# Reading side-chain changes in a minibinder for Treponema FliS

The target is the flagellar secretion chaperone FliS from Treponema: MGFTNNPYAAYQNTNIKTASQGKLIVLLYEGAIKNLSAAQKCFTAEGKVEPKNIEKFGNYIMKAQDIISELQVSLNMEKGGQIATNLMSLYVYFNQELMNANIGKDKKKLDFVLNMMTQLSGAWSTAANSGANAPSRSSESSLNIQG

The starting design is a 77-residue minibinder: DIESILTILILLIKIFAAAQGNPEAFKEDRNKLKDFLRRLSGGKMSDKEIDKKINSAVIDFALYFDQDADEIKDILQ

Here is the predicted structure of the unmutated complex.
Amino acid sequence: MGFTNNPYAAYQNTNIKTASQGKLIVLLYEGAIKNLSAAQKCFTAEGKVEPKNIEKFGNYIMKAQDIISELQVSLNMEKGGQIATNLMSLYVYFNQELMNANIGKDKKKLDFVLNMMTQLSGAWSTAANSGANAPSRSSESSLNIQG
Amino acid sequence: DIESILTILILLIKIFAAAQGNPEAFKEDRNKLKDFLRRLSGGKMSDKEIDKKINSAVIDFALYFDQDADEIKDILQ
């Protein structure tokens, strides 16, 4: 048996601040989604952005792109392996597609990016809460009873 | 393609989250990812190769979040 050495313990000790990385990722996703949702509301029922709203629409898109760029910068390409590579590919794609959506006032491209980010946000939120032993539905009910 | 990357990432994140307390979701999402990878590879990857790739990716994910990778490792075995 020898020395049961726990390489994860040494690794965890080096990455103390990574315990909060999941929270930061969720906050960034929520911020980007908020801006994309606001951009989505700039469309009329006919799928157009009226001239009075073009600047506002562009500003929402650009704010979301800035946040997605922060997600790119936050990626640890050295430790993240294939996951970091795949996330980078998605983030590059999102920013390109959002640029195209802004230039063309293309609701389908915006909706596609918003939907993909929303799915990822849900998965990240679940993952971030699992490590903190976050309240589940059952625990949440028990806490409410204490109210 | 981008939709395949999204599908793989969503399932990996779900598998990682389920490993920490939802064994039925873990099995279900793992099987979905195995089926997806088998189809994506056109049957060229064996189940053993697919399992190895999934396990490695989930462990990398746990290390990225600095969470109980040892517990995840045990579950994956």
């Amino acid at each position: 048996m020898g020395f049961t050495n726990n390489p994860y313990a040494a690794y965890q000790n080096t990455n103390i601040k990574t315990a909060s990385q999941g929270k930061l990722i969720v906050l960034l996703y929520e911020g980007a989604i908020k801006n994309l949702s606001a951009a989505q509301k700039c469309f009329t029922a006919e799928g157009k952005v009226e001239p009075k709203n073009i600047e506002k629409f562009g500003n929402y898109i650009m704010k979301a792109q800035d946040i997605i760029s922060e997600l790119q910068v936050s990626l640890n390409m050295e430790k993240g392996g294939q996951i970091a590579t795949n996330l980078m590919s998605l983030y590059v794609y999102f920013n390109q597609e959002l640029m195209n959506a802004n230039i063309g006032k293309d609701k389908k491209k915006l909706d596609f990016v918003l939907n993909m980010m929303t799915q990822l946000s849900g998965a990240w939120s679940t993952a971030a809460n699992s490590g903190a032993n976050a309240p589940s539905r059952s625990s949440e009910s028990s806490l409410n009873i204490q109210g | 393609d981008i939709e395949s990357i999204l599908t793989i990432l969503i399932l990996l994140i779900k598998i990682f989250a389920a490993a920490q307390g939802n064994p039925e979701a873990f099995k279900e999402d793992r099987n979905k990812l195995k089926d997806f990878l088998r189809r994506l590879s056109g049957g060229k990857m064996s189940d053993k190769e697919i399992d190895k790739k999934i396990n490695s990716a989930v462990i990398d994910f746990a290390l990225y979040f600095d969470q109980d990778a040892d517990e995840i490792k045990d579950i994956l075995q």

The site is largely helical. Binder helix 1 lies along target Asn86, Leu87, Leu90 and Tyr93 and the stretch from Phe112 to Ser130, while binder helix 3 meets target Gly80, Ile83 and Trp124.

All structures and outcomes here come from computation, not from measurement. Each mutant is built on and compared with the baseline, the best design so far.

## p.Leu9Gln and p.Phe65His

Binder Leu9, in helix 1, rests against target Asn86, Leu87 and Leu90, and binder Phe65, in helix 3, against target Trp124. How is binding affected by p.Leu9Gln with p.Phe65His?

Negatively, the prediction says, so both are dropped. The mutant has no reliable pose. Polar groups probably suit these greasy surfaces poorly, though neither change is tested alone.

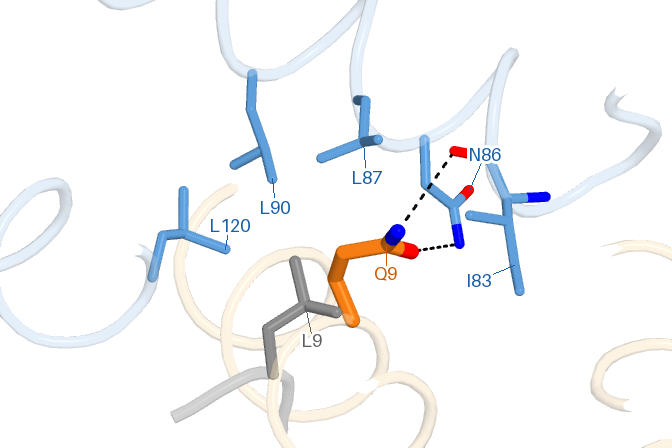
The p.Leu9Gln change, old side chain gray and new orange, with target Asn86, Leu87 and Leu90 in blue. Here and below, any dashes link polar atoms that lie close in one sampled model; the discussion ignores those that don't recur across predictions.

## p.Glu3Asp and p.Ile13Arg

In helix 1, binder Glu3 touches target Phe112, and binder Ile13 touches target Ala123 and Trp124. Suppose you are considering ordering p.Glu3Asp with p.Ile13Arg: should it bind better or worse than the baseline?

Far worse, by prediction, and the baseline stays. No dependable pose emerges. A charge forced against the target's tryptophan is a plausible cause, but the shorter aspartate may contribute.

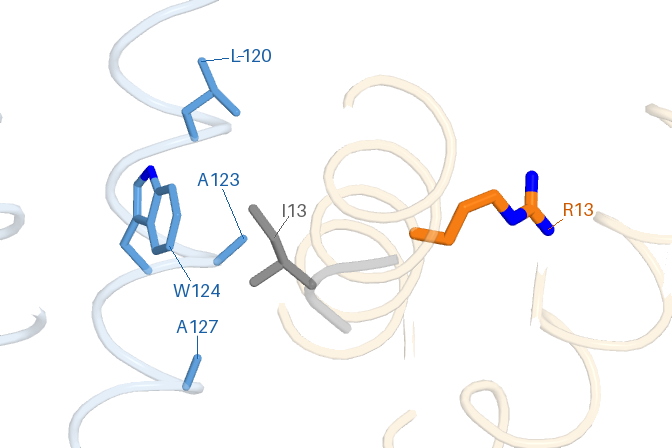
The p.Ile13Arg change, overlaid on the baseline pose beside target Ala123 and Trp124.

## p.Tyr64Leu

Binder Tyr64, in helix 3, contacts the target loop at Gly80. True or false: p.Tyr64Leu changes binding very little?

True, as modelled, so it is not kept. The binder shifts, and leucine reaches target Ile83 and Ala84 as well as Gly80. Binder Leu63 finds target Lys79 while binder Ile10 leaves target Leu120, so gains and losses may cancel.

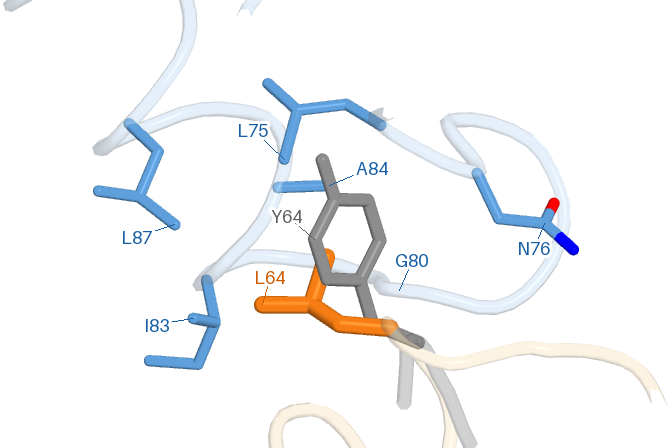
The p.Tyr64Leu change near target Gly80, Ile83 and Ala84.

## p.Tyr64Leu and p.Phe65Tyr

Binder Tyr64 and Phe65 touch target Gly80 and Trp124, respectively. In your opinion, does p.Tyr64Leu with p.Phe65Tyr push affinity up or down?

Neither way, the prediction suggests, and the baseline stands. The leucine meets target Leu75, Ile83, Ala84 and Leu87, with a backbone hydrogen bond to Asn76. The tyrosine meets target Ile25, Ser74, Leu75 and Trp124, with a backbone hydrogen bond to Gln21. These broader contacts do not explain the unchanged result.

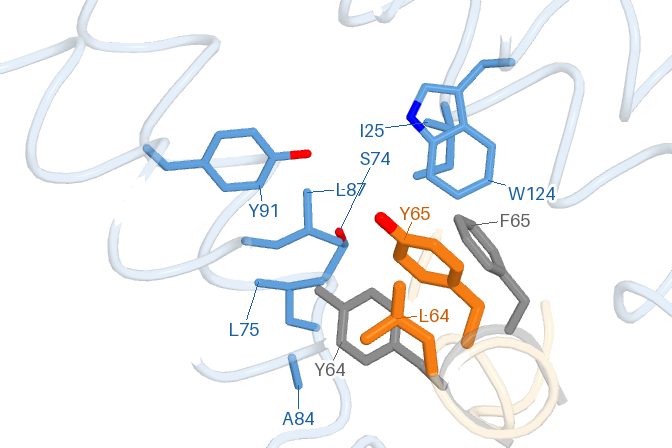
The p.Tyr64Leu and p.Phe65Tyr changes among target Ile25, Leu75, Leu87 and Trp124.

## p.Leu9Val

Binder Leu9 lies against target Asn86, Leu87 and Leu90. What does p.Leu9Val do to binding?

It improves predicted binding, and this mutant becomes the baseline. Valine keeps those neighbours and adds target Ile83 as the pose adjusts. A shorter side chain that remains nonpolar, unlike glutamine, may let helix 1 settle more comfortably.

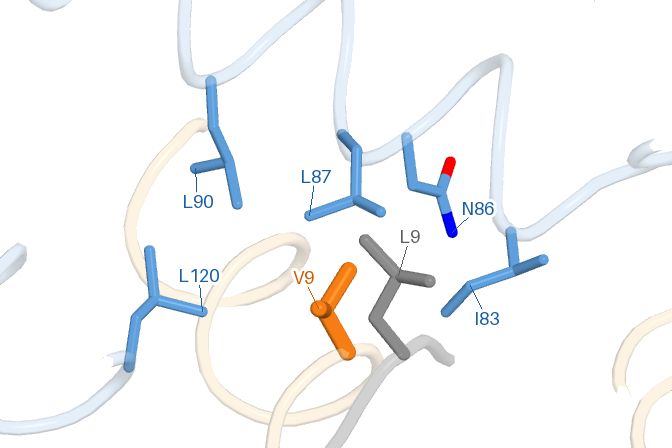
The p.Leu9Val change with target Ile83, Asn86, Leu87 and Leu90.

## p.Leu12Ile and p.Phe65Val

Binder Leu12, in helix 1, now touches target Ile83, and binder Phe65 touches target Thr18 and Trp124. If you order p.Leu12Ile with p.Phe65Val, should you expect better or worse binding?

Better: computed binding improves, and both changes carry forward. In a shifted pose, isoleucine retains target Ile83, while valine retains target Trp124 but gives up Thr18. Compact, branched side chains may fit more easily here, though the credit cannot be divided.

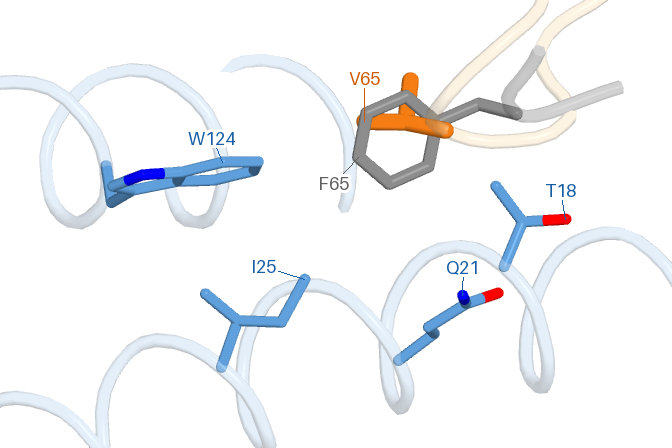
The p.Phe65Val change beside target Thr18 and Trp124.

## p.Ile12Thr

Binder Ile12 leans on target Ile83. True or false: p.Ile12Thr makes little difference to binding?

True in the prediction, so isoleucine stays. Threonine still meets target Ile83, perhaps because it shares isoleucine's branched shape. The pose moves, with binder Tyr64 replacing binder Asp60 against target Gly80.

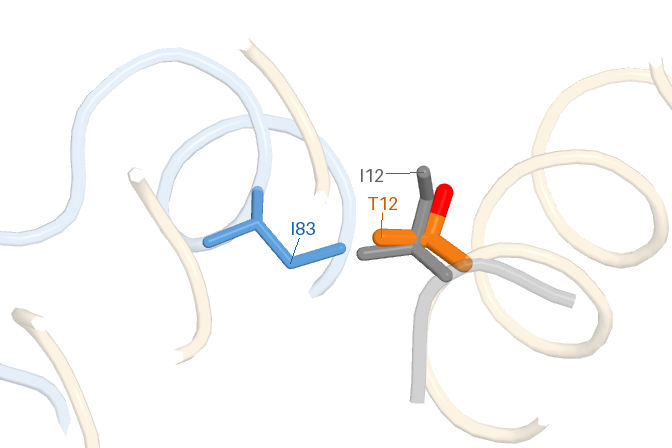
The p.Ile12Thr change next to target Ile83.

## p.Glu71Ser and p.Ile75Phe

Binder Glu71 and Ile75, in helix 4, have no lasting contact with the target. Would you say p.Glu71Ser with p.Ile75Phe raises or lowers affinity?

Predicted affinity holds about level, and neither is kept. Although the pose shifts, neither new residue engages the target consistently, which probably explains the indifference.

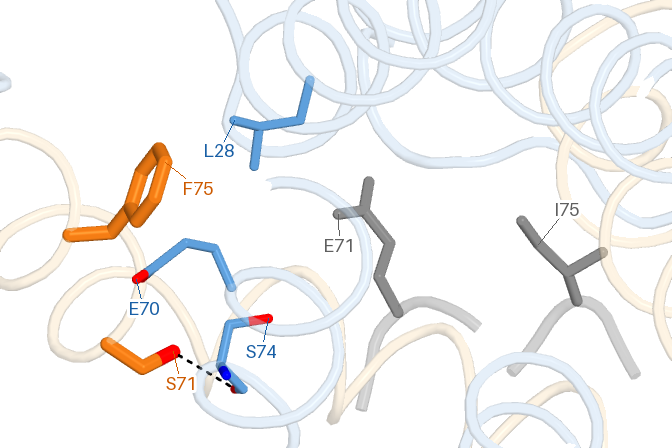
The p.Glu71Ser and p.Ile75Phe changes, with target Leu28, Glu70 and Ser74.

## p.Glu3Arg

Binder Glu3 sits against target Phe112. How does binding respond to the charge reversal p.Glu3Arg?

Hardly at all, as computed, and glutamate remains. Arginine touches the same target ring in an adjusted pose. The contact may depend more on the side chain's carbon stem than on its charge.

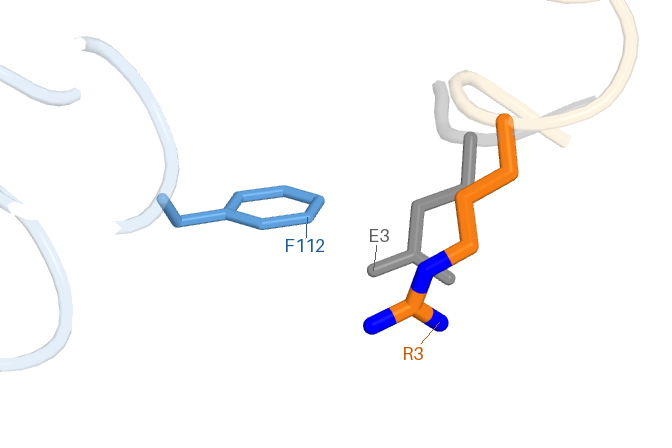
The p.Glu3Arg change beside target Phe112.

## p.Glu3Lys

The change p.Glu3Lys puts another positive residue where binder Glu3 meets target Phe112. Before ordering it, would you expect better or worse binding?

Neither: predicted binding is about the same, so the baseline holds. The binder shifts and lysine preserves the contact, again suggesting that a long side chain of either charge serves.

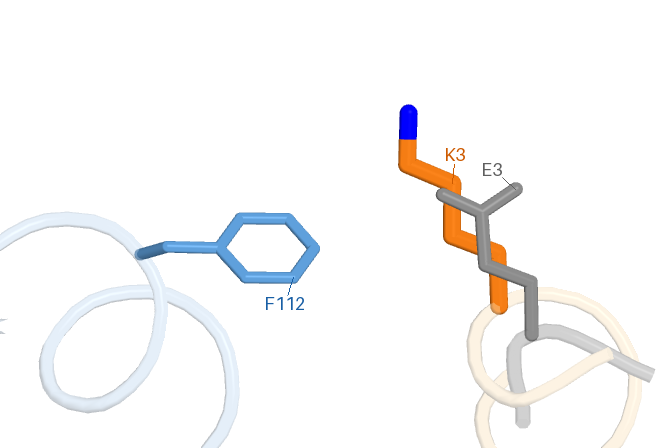
The p.Glu3Lys change beside target Phe112.

## p.Tyr64Leu on the current baseline

Binder Tyr64 now contacts target Leu75, Asn76, Leu87 and Trp124. True or false: in this setting, p.Tyr64Leu changes binding very little?

False; predicted binding improves, and leucine joins the baseline. With the binder repositioned, it lies along the target loop at Leu75, Asn76 and Gly80. The same change is neutral in the starting design, so its value apparently depends on the changes adopted since, which may leave less room for a ring.

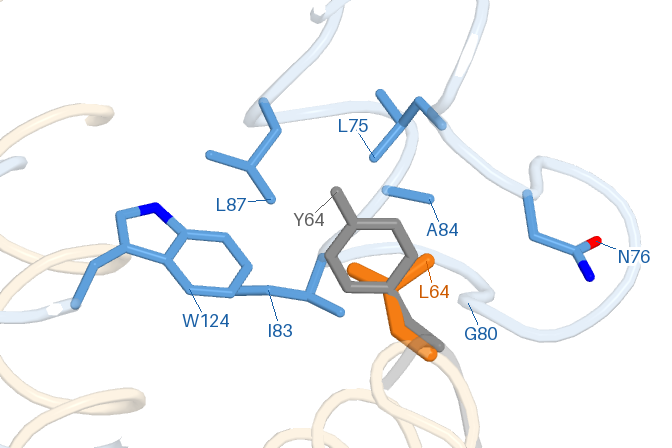
The p.Tyr64Leu change with target Leu75, Asn76, Gly80 and Trp124.

## p.Phe16Trp and p.Ala57Leu

Binder Phe16, in helix 1, rests on target Ala127, while binder Ala57, in helix 3, only grazes target Ile83. What is your view: does p.Phe16Trp with p.Ala57Leu send affinity up or down?

Up, by prediction, and both are kept. Tryptophan stays on target Ala127, and leucine reaches target Gln82 and Ile83. Binder Asp60 gains target Gly81 and a hydrogen bond to the Gln82 backbone. Binder Ile10 gains target Ala123, though binder Val9 loses target Ile83. Leucine plausibly fills space that alanine leaves empty, but either change could supply the benefit.

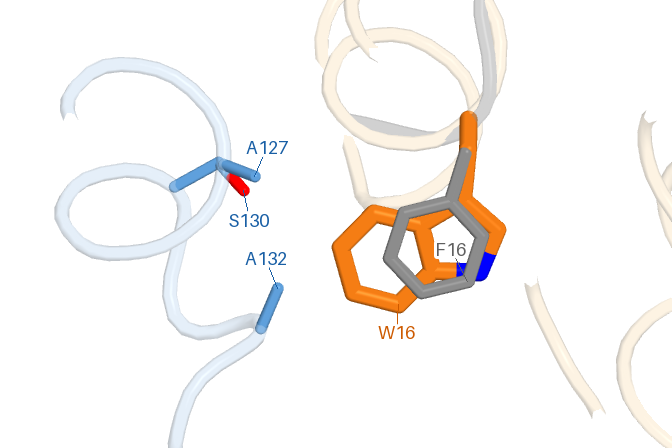
The p.Phe16Trp change near target Ala127, Ser130 and Ala132.

## p.Asp68Val and p.Asp70Val

Binder Asp68, in a loop, and Asp70, in helix 4, make no persistent target contact. How is binding affected by p.Asp68Val with p.Asp70Val?

Negatively, as modelled, so the aspartates stay. Binder Val68 reaches target Ile25 and Ser74, while binder Val70 remains unengaged. The pose shifts and the salt bridge from binder Asp66 to target Lys79 disappears, a loss that may outweigh the added packing.

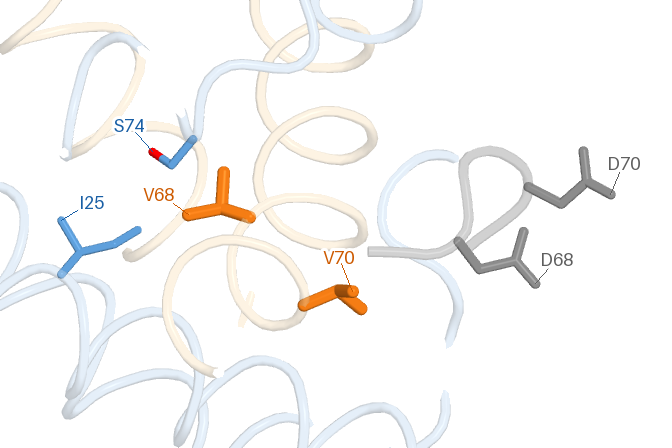
The p.Asp68Val and p.Asp70Val changes, with target Ile25 and Ser74.

## p.Glu3Gln

Binder Glu3, against target Phe112, loses its charge in p.Glu3Gln. Would ordering this mutant get you a better or worse binder?

Neither, since expected binding is about equal, and it is not adopted. Glutamine merely brushes target Phe112 and Met116, suggesting that close packing here matters little.

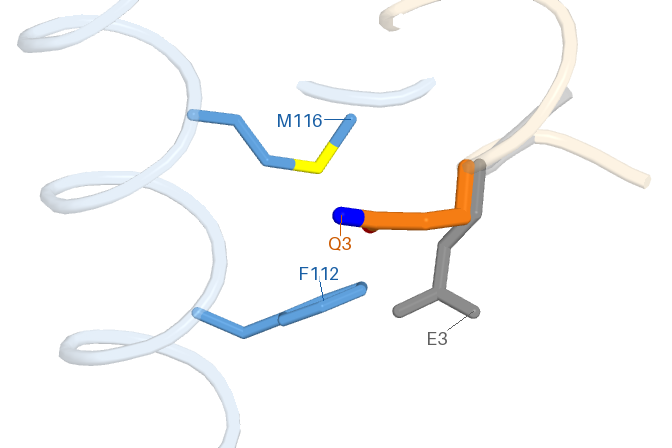
The p.Glu3Gln change near target Phe112 and Met116.

## p.Leu57Gly and p.Asp66Trp

Binder Leu57 contacts target Gln82 and Ile83, and the binder's loop residue Asp66 pairs with target Lys79. True or false: p.Leu57Gly with p.Asp66Trp leaves binding nearly unchanged?

False; predicted binding deteriorates, and both are discarded. In the shifted pose, glycine scarcely reaches target Ile83, and tryptophan trades the salt bridge for target Gln21, Gly22 and Trp124. Lost packing, lost charge pairing or glycine's tendency to loosen helices could each be responsible.

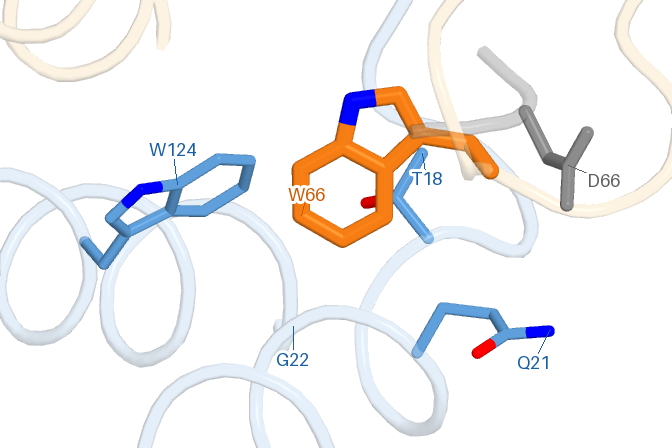
The p.Asp66Trp change beside target Gln21, Gly22 and Trp124.

## p.Leu6Asn

Binder Leu6, in helix 1, nestles among target Leu90, Met116 and Leu120. Do you think p.Leu6Asn moves affinity up or down?

In neither direction, it seems from the prediction, and leucine stays. Asparagine keeps those neighbours as the pose shifts. Binder Val9 gains target Leu120, while binder Ile2 and Ile10 lose target Met116 and Ala123, respectively. The contacts do not explain why this greasy patch tolerates an amide.

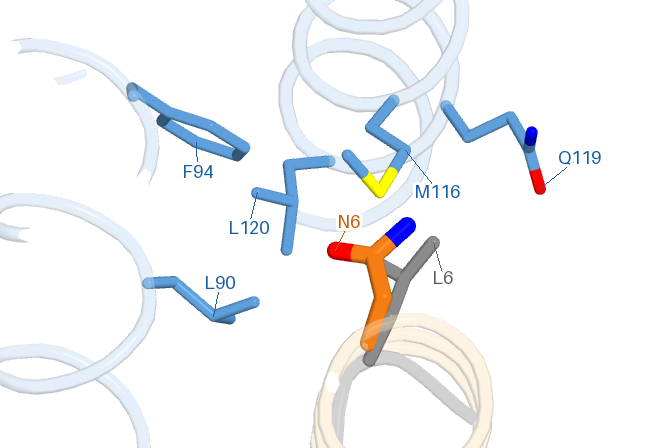
The p.Leu6Asn change among target Leu90, Met116 and Leu120.

## p.Ile2Leu and p.Leu57Met

Binder Ile2, in helix 1, touches target Leu90, Tyr93, Phe112 and Met116, and binder Leu57 touches target Gln82 and Ile83. How does binding fare under p.Ile2Leu with p.Leu57Met?

It is predicted to weaken, so the baseline stands. The new leucine misses target Phe112, and methionine misses target Gln82. Binder Ile10 and Asp60 also lose target Leu120 and Ile83, respectively. Both changes preserve nonpolar character, so shape probably matters at one or both positions.

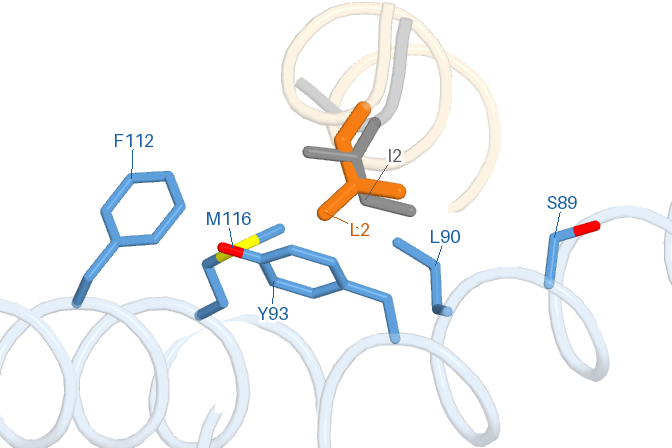
The p.Ile2Leu change with target Leu90, Tyr93, Phe112 and Met116.

## p.Ile2Phe and p.Trp16Met

Binder Ile2 spans target Leu90, Tyr93, Phe112 and Met116, while binder Trp16 covers target Ala127. You are weighing an order for p.Ile2Phe with p.Trp16Met: better or worse than the baseline?

Much worse; computed binding drops sharply, and neither is kept. Phenylalanine meets target Ser89, Leu90 and Tyr93 but not Phe112 or Met116, and methionine finds no stable partner. The binder moves, and its Val9 leaves target Leu90. Disturbing both ends of helix 1 may unseat it.

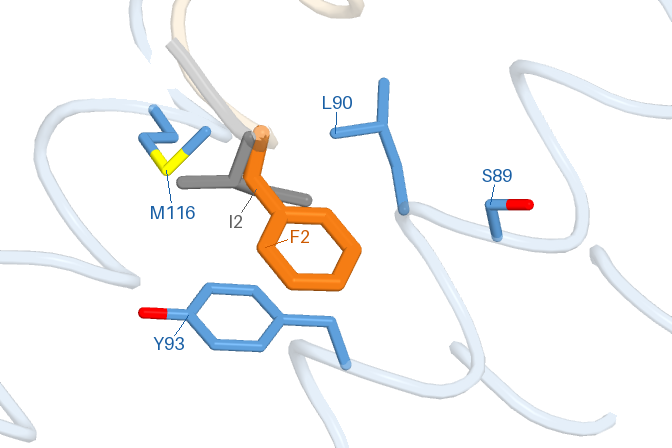
The p.Ile2Phe change near target Ser89, Leu90 and Tyr93.

## p.Asp70Glu

Binder Asp70, in helix 4, has no regular partner on the target. True or false: p.Asp70Glu has little effect on binding?

True, as predicted, and aspartate stays. Glutamate keeps the charge and likewise finds no partner, so the interface probably feels little difference.

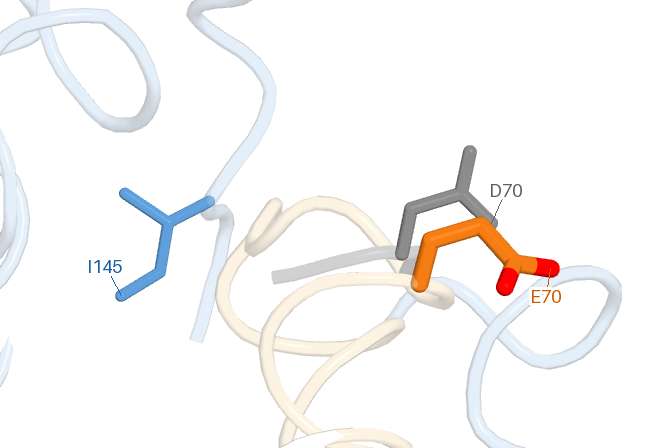
The p.Asp70Glu change, with target Ile145.

## The changes carried forward

The best design carries p.Leu9Val, p.Leu12Ile, p.Phe16Trp, p.Ala57Leu, p.Tyr64Leu and p.Phe65Val. It is predicted to bind far better than the start, with a confidently modelled interface.

Its sequence is: DIESILTIVILIIKIWAAAQGNPEAFKEDRNKLKDFLRRLSGGKMSDKEIDKKINSLVIDFALLVDQDADEIKDILQ

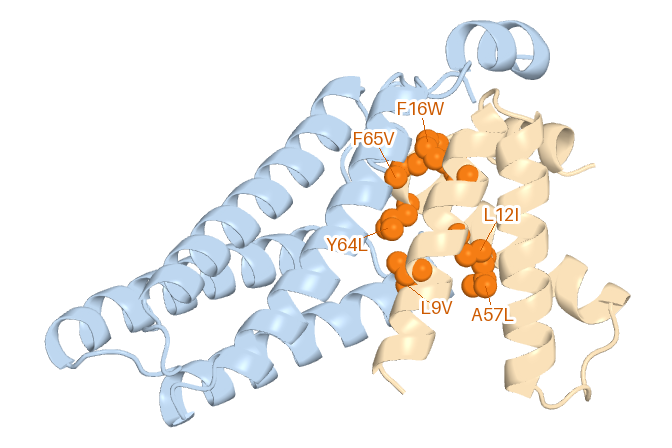
The whole complex, with the target pale blue, the binder pale orange and side chains that differ from the start as orange spheres.

## What FliS wants from a binder

The predictions favor a mostly nonpolar face on binder helix 1. Ile2 spans target Leu90, Tyr93, Phe112 and Met116, and a compact valine at binder position 9 fits against target Leu87 and Leu90. Binder Ile12, Ile13 and Trp16 cover target Ile83, Trp124 and Ala127, respectively.

On binder helix 3, they favor Leu57 and Phe61 against target Ile83, valine at 65 against target Trp124 and, in this background, leucine at 64 along the target loop. Binder Asp60 and Asp66 add polar links to the target's Gln82 backbone and Lys79.

Binder position 3 accepts long side chains whatever their charge, position 6 tolerates asparagine, and position 12 tolerates threonine. Changes confined to helix 4 bring no predicted gain.

The predictions disfavor mutants that put glutamine at binder position 9, arginine at 13 or histidine at 65, reshape positions 2, 16 and 57 of the best design, or lose the salt bridge to target Lys79. Each warning rests on paired changes, so individual blame is uncertain. Added contacts alone do not ensure better predicted binding, and the fit of the whole interface appears to matter more.